# Minibinder mutations against a Ptychodera flava Fc receptor-like protein

The target was the low affinity immunoglobulin epsilon Fc receptor-like protein of Ptychodera flava.

Target sequence: MKIVIILLSCALYSTANGAYLPATCQTGWIKFKESCYYGYVYPMYTYREAEEVCTGMHSTLVIINDAEENLFLKAYTRNQYHIWIGLNDIKVEGKFVWADGSPLKYRNWNVGQPDNGSNREDCAHLVFTAQGRWNDWPCSHRAGFVCEQKPRWQKNTL

Starting binder: QPRSPEEEAREAREALARLVAAFKEEDPLLARVLARFEGYPPDQIPFFIILLVELSDNPEAKRLLAEYLRRQQ

In silico complex, binder last:
Amino acid sequence: MKIVIILLSCALYSTANGAYLPATCQTGWIKFKESCYYGYVYPMYTYREAEEVCTGMHSTLVIINDAEENLFLKAYTRNQYHIWIGLNDIKVEGKFVWADGSPLKYRNWNVGQPDNGSNREDCAHLVFTAQGRWNDWPCSHRAGFVCEQKPRWQKNTL
Amino acid sequence: QPRSPEEEAREAREALARLVAAFKEEDPLLARVLARFEGYPPDQIPFFIILLVELSDNPEAKRLLAEYLRRQQ
Repeated sequence: MKIVIILLSCALYSTANGAYLPATCQTGWIKFKESCYYGYVYPMYTYREAEEVCTGMHSTLVIINDAEENLFLKAYTRNQYHIWIGLNDIKVEGKFVWADGSPLKYRNWNVGQPDNGSNREDCAHLVFTAQGRWNDWPCSHRAGFVCEQKPRWQKNTL
Repeated sequence: QPRSPEEEAREAREALARLVAAFKEEDPLLARVLARFEGYPPDQIPFFIILLVELSDNPEAKRLLAEYLRRQQ
């Protein structure tokens, strides 16, 4: 009876109070605020290739909403690499939008950036020599990348 | 003599709190980012402390980190 009551109350508490456990990230992803991040820092990927990797993991290239997120990403990527972020002007030249289509509100461009004097497609990246500020590059350049997805509420198991 | 997991967790949380306090006025953004790790599993907190302090030029934070690391020996 006591064992059954203990197991039942643990199961009921876990089920009934699942909303009290914070949403988590899958193995290999790092949680920060309300998002999960996965990074590959070596400069092996064009913007399009990096986008395809993120899509294959049910995610997007990272969307940076504030200075806290930008500092986290700088630290997470060891501030040593150029890193694609989910910001480009591919659809409309000169109009940068995030991977989810949202407009650019928080800005962290490096001095003199974006350098939009060209008619080419430009993609944004974190610049380690600019303390994690952003430059635009031709999307065909190679960089590392970070993917972002939302955490998932997990069911408790005993 | 090896420290218990509970002692390691307590020391990591204390180091985090001291670092947050040390940055609160000089670098409020960094203090807020460090504070976001307060609810993380204790074995992950030292990793983020080291990463974030390595990016700073704050001498007090580097001293606090060095003190913390000495305690881990």

All structures and effects on binding described here were computational predictions, not measurements.

1. The binder mutant with Val33Tyr and Tyr40Asp was expected to bind more weakly than the baseline, the starting design. Val33, in helix 2, had nestled against target Phe32, Glu68 and Leu71, while loop residue Tyr40 hydrogen-bonded to the backbone of target Lys31. The mutant had no reliable placement on the target, and the effects of added bulk and added charge could not be separated.

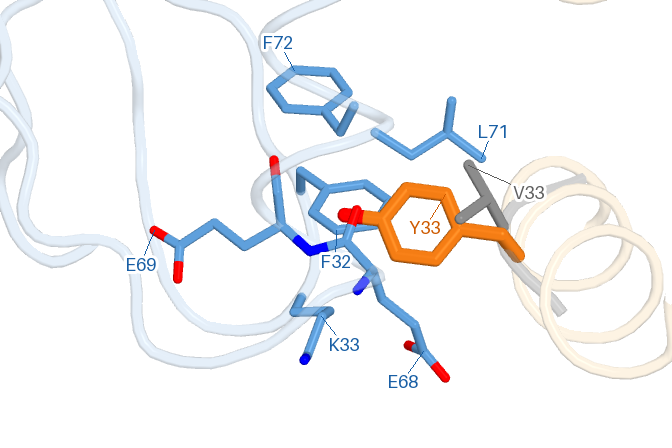
Val33Tyr overlaid on the baseline pose, with the old side chain gray, the new one orange, and target residues including Phe32, Glu68 and Leu71 blue. Only one of the repeated predictions is pictured each time, with dashes for its possible hydrogen bonds; the text counts only contacts that most of the models share.

2. After Leu55Met, the binder showed a predicted loss in affinity relative to the baseline. Leu55, in helix 3, had rested against target Lys74, Ala75 and Asn79. Methionine left the binding mode uncertain, perhaps because its longer, more flexible chain fitted poorly there.

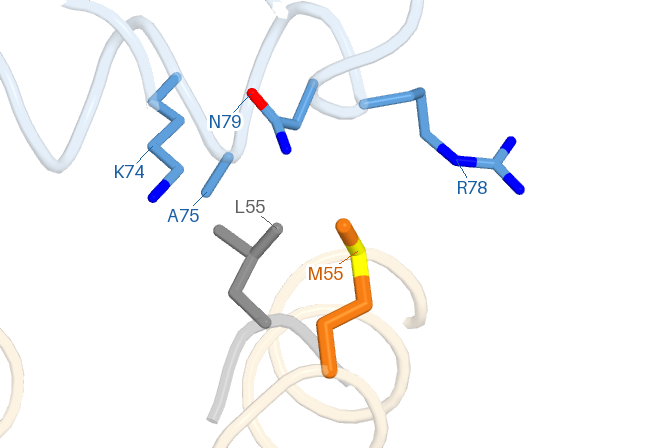
Leu55Met overlaid on the baseline pose, near target Lys74, Ala75, Arg78 and Asn79.

3. Computed affinity after Tyr40Asp alone was below that of the baseline. No dependable pose emerged, so the bond to the backbone of target Lys31 could no longer be assigned. A carboxylate may be ill suited to this loop, since it is costly to desolvate and cannot donate hydrogen bonds.

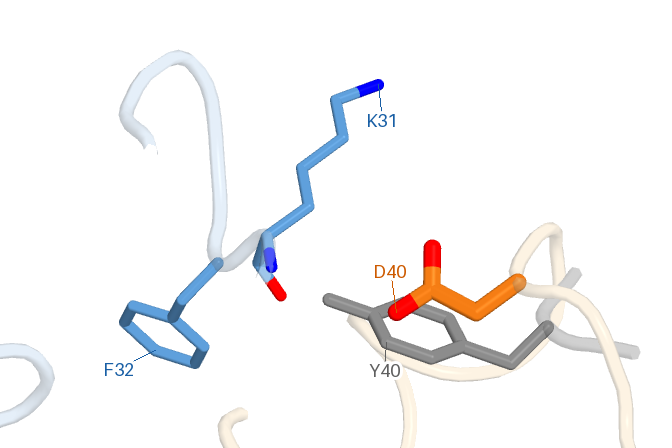
Tyr40Asp beside target Lys31 and Phe32.

4. With Leu55Pro engineered in, the binder was modelled as a far tighter partner and became the baseline. Proline only grazed target Lys74 and Asn79, but binder Phe48 reached target Tyr76, and the backbone of binder Leu51 hydrogen-bonded to target Asn79. Proline disrupts helices, so the benefit may have come from a local adjustment of helix 3.

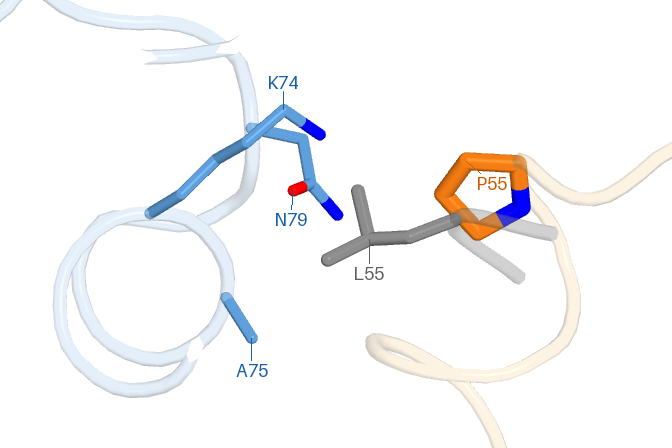
Leu55Pro beside target Lys74, Ala75 and Asn79.

5. Against the new baseline, Leu30Arg was predicted to give a much poorer binder. Leu30, in helix 2, had made a hydrophobic contact with target Leu71, and the mutant could not be placed with confidence. Burying a charge against that leucine was the likely problem.

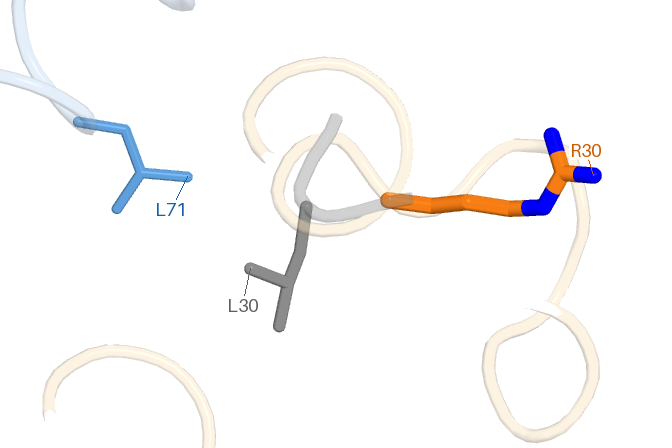
Leu30Arg overlaid on the baseline pose, near target Leu71.

6. Arg36Ser with Phe48Met rendered the binder less potent than the baseline in the predictions. Arg36, in helix 2, had touched target Phe32 and Lys33 and formed a salt bridge with Glu68; serine merely brushed Phe32. Phe48, in helix 3, had spanned target Ile30, Phe72 and Tyr76; methionine kept only Phe72. Binder Leu51 also lost its hydrogen bond, although binder Arg32 gained packing against target Glu68. Either mutation could have caused the decline.

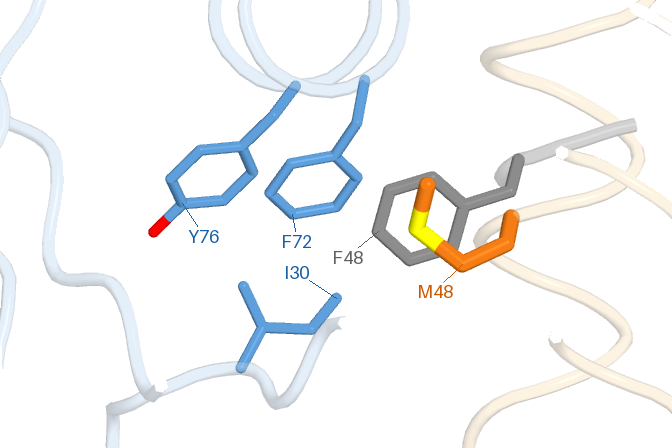
Phe48Met beside target Ile30, Phe72 and Tyr76.

7. The mutant with Arg32Tyr and Val33Phe was expected to bind far more weakly than the baseline. Tyrosine could not replace the salt bridge from binder Arg32 to target Glu68, and phenylalanine may have crowded the space among target Phe32, Glu68 and Leu71. With no reliable pose and neither mutation tried alone, the cause remained open.

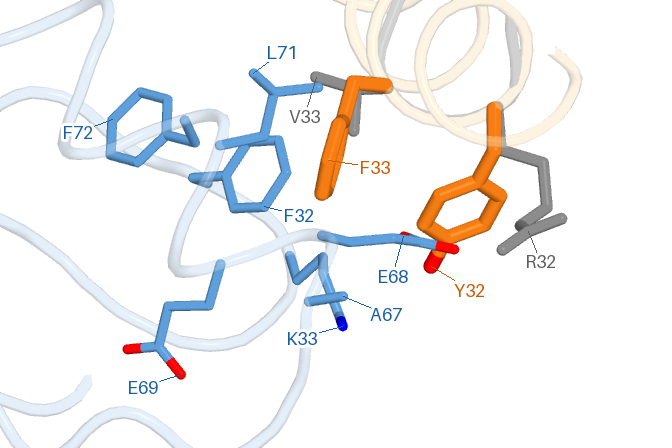
Arg32Tyr and Val33Phe overlaid on the baseline pose, near target Phe32, Glu68 and Leu71.

8. After Leu51Asn, the binder showed a predicted gain in affinity over the baseline, and the mutation was kept. Like leucine, asparagine at this helix 3 position touched target Ala75 and bonded through its backbone to target Asn79. The new contact lay between binder Phe47 and target Tyr76, suggesting that the smaller, polar residue helped indirectly.

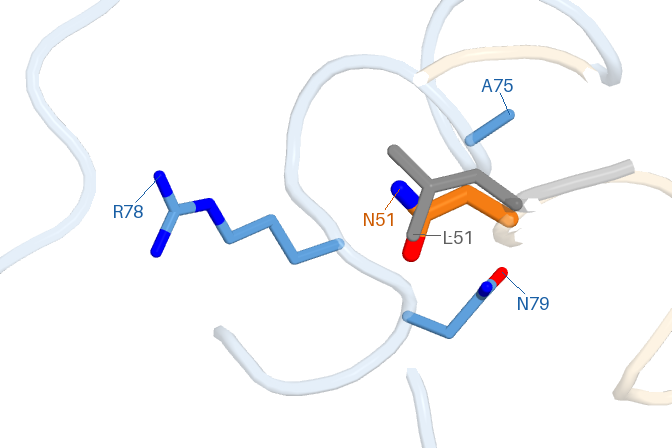
Leu51Asn beside target Ala75, Arg78 and Asn79.

9. Computed affinity after Arg36His improved, making this mutant the baseline. Histidine stayed against target Phe32 and Lys33, trading the salt bridge with target Glu68 for a hydrogen bond to the Lys33 backbone. Being mostly neutral, it probably eased repulsion from that lysine. Binder Val33 gained target Phe72, and binder Phe47 and Phe48 gained target Ala75, while binder Phe37 lost target Phe32.

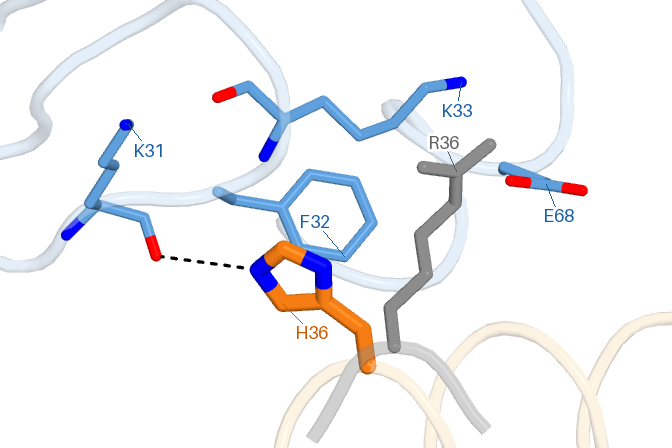
Arg36His beside target Lys31, Phe32, Lys33 and Glu68.

10. With Pro55Trp introduced, the binder was modelled as a far looser partner than the baseline. Proline had touched only target Asn79, whereas tryptophan also covered Lys74, Ala75 and Arg78. However, the pose shifted: binder His36 switched its hydrogen bond to target Glu68, and binder Val33 and Phe47 lost their newest contacts. The large ring seemingly won its contacts by displacing the binder.

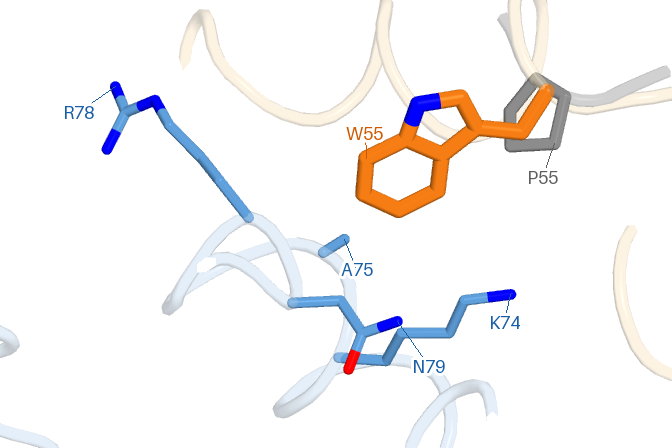
Pro55Trp near target Lys74, Ala75, Arg78 and Asn79, with the old binder overlaid on the new pose.

11. Against the baseline, Leu30Lys was predicted to leave a much poorer binder. As with arginine, no trustworthy pose remained, reinforcing the inference that target Leu71 needs a nonpolar neighbour.

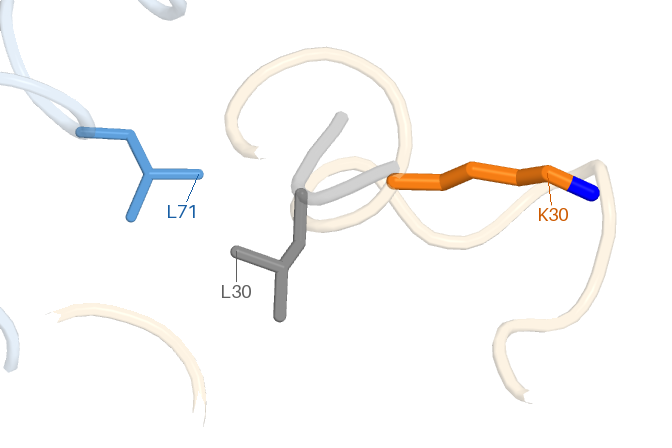
Leu30Lys overlaid on the baseline pose, near target Leu71.

12. Pro46Ser with Pro55Leu raised predicted potency above the baseline, and both were carried forward. Neither residue at position 46, in helix 3, contacted the target consistently, while the restored Leu55 touched target Lys74 as well as Asn79. Binder Arg32 and Phe37 regained packing against target Glu68 and Phe32, respectively; binder Asn51 lost its backbone bond and Phe47 left target Ala75. Neither mutation could be credited alone, but proline at 55 was evidently dispensable in this setting.

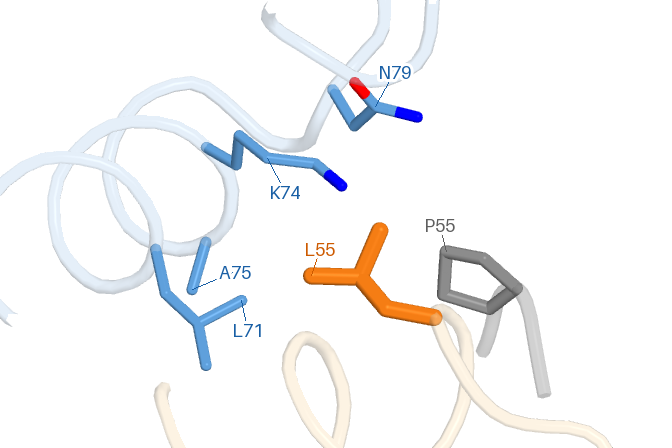
Pro55Leu beside target Leu71, Lys74, Ala75 and Asn79.

13. The Phe48His mutant was expected to bind far more weakly than the baseline. Phenylalanine had bridged target Ile30, Phe72, Ala75 and Tyr76, of which histidine retained only Phe72. Binder Arg32, Tyr40 and Phe47 also lost contacts, although binder Asn51 gained a hydrogen bond to target Arg78. The smaller, polar ring was probably a poor match for this hydrophobic patch.

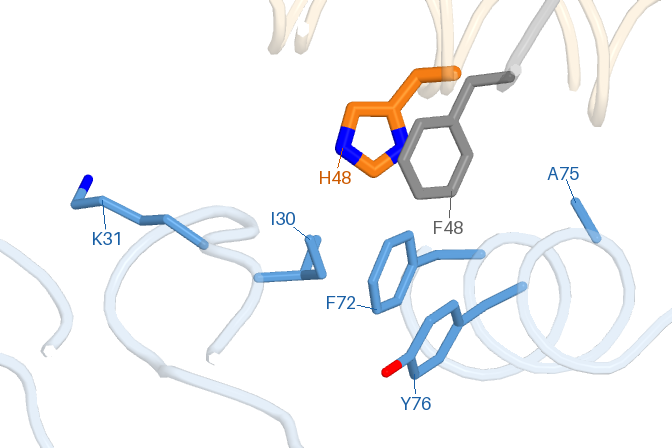
Phe48His beside target Ile30, Phe72, Ala75 and Tyr76.

14. After Tyr40Ser, predicted affinity was roughly level with the baseline, which was retained. Serine gave up both the packing and the backbone hydrogen bond at target Lys31. Those contacts thus appeared to matter little here, hinting that aspartate's earlier effect came from its charge.

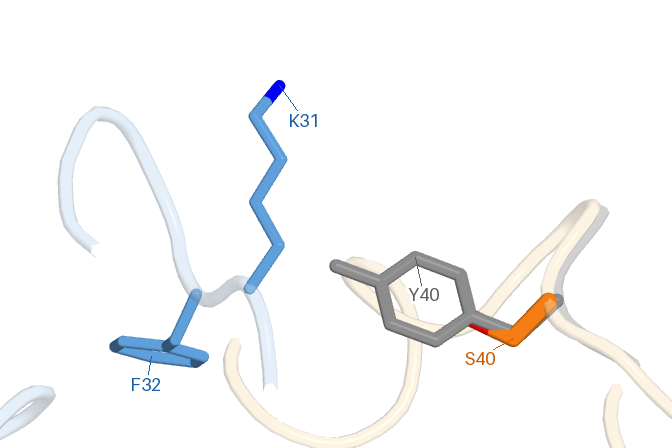
Tyr40Ser beside target Lys31 and Phe32.

15. Computed affinity after Phe47Tyr was essentially unchanged, and the baseline stood. The ring, in helix 3, still lay against target Tyr76 and Arg78 and added a hydrogen bond to the Tyr76 backbone. Binder Asn51 gained another to the backbone of target Ala75. These bonds may only have replaced comparable ones to water.

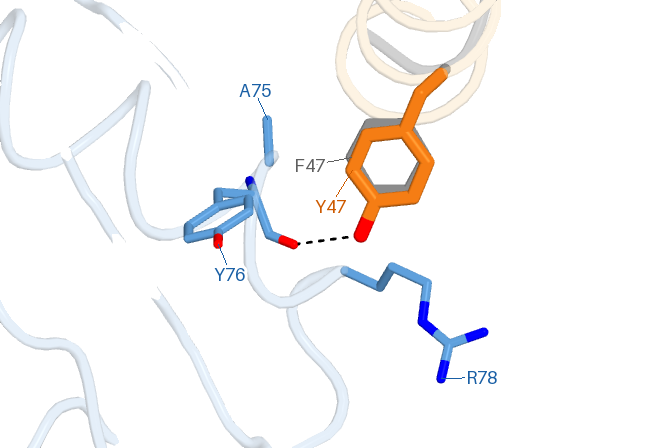
Phe47Tyr beside target Ala75, Tyr76 and Arg78.

16. With Gly39Ile and Asn51Phe, the binder was modelled as a far looser partner than the baseline. Loop position 39 made no lasting target contact before or after. Phe51 kept target Ala75 and added Arg78, binder Phe47 gained target Ala75, and binder Phe37 lost target Phe32. These contacts did not explain so large a drop; loop strain or excess bulk at 51 were both possible.

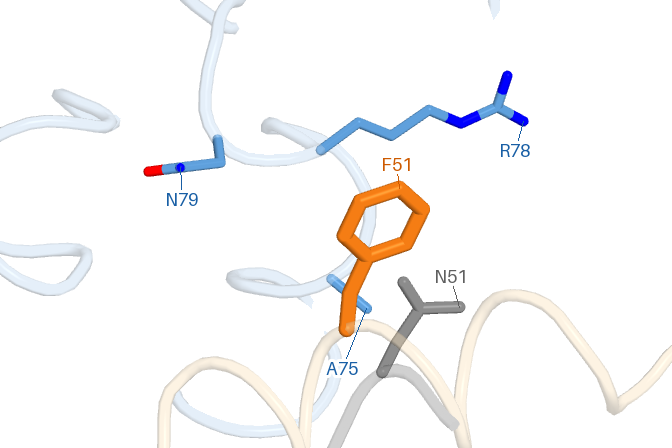
Asn51Phe beside target Ala75, Arg78 and Asn79.

The best design was mutant 12, carrying Arg36His, Pro46Ser and Leu51Asn, with position 55 back to leucine. It was predicted to bind far better than the starting design, through a confidently modelled interface in which binder His36 hydrogen-bonded to target Glu68.

Final binder: QPRSPEEEAREAREALARLVAAFKEEDPLLARVLAHFEGYPPDQISFFIINLVELSDNPEAKRLLAEYLRRQQ

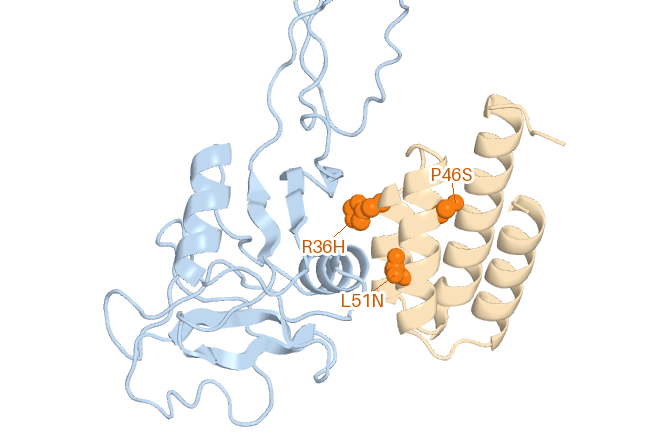
The final complex, with the target pale blue, the binder pale orange, and side chains that differ from the start as orange spheres.

Overall, the predictions favored a hydrophobic face built from two binder helices. On helix 2, aliphatic Leu29, Leu30 and Val33 covered target Leu71, and binder Phe37 met target Phe32 and Phe72. On helix 3, position 48 did best with a nonpolar aromatic ring across target Ile30, Phe72, Ala75 and Tyr76, supported by binder Leu52 and either phenylalanine or tyrosine at 47. Around this face, the favored binder residues were arginine at 32 opposite target Glu68, histidine at 36 beside target Lys33, asparagine at 51, and leucine or proline at 55, depending on context. The predictions argued against positive charge at 30, aspartate at 40, histidine at 48, methionine or tryptophan at 55, and paired aromatics at 32 and 33.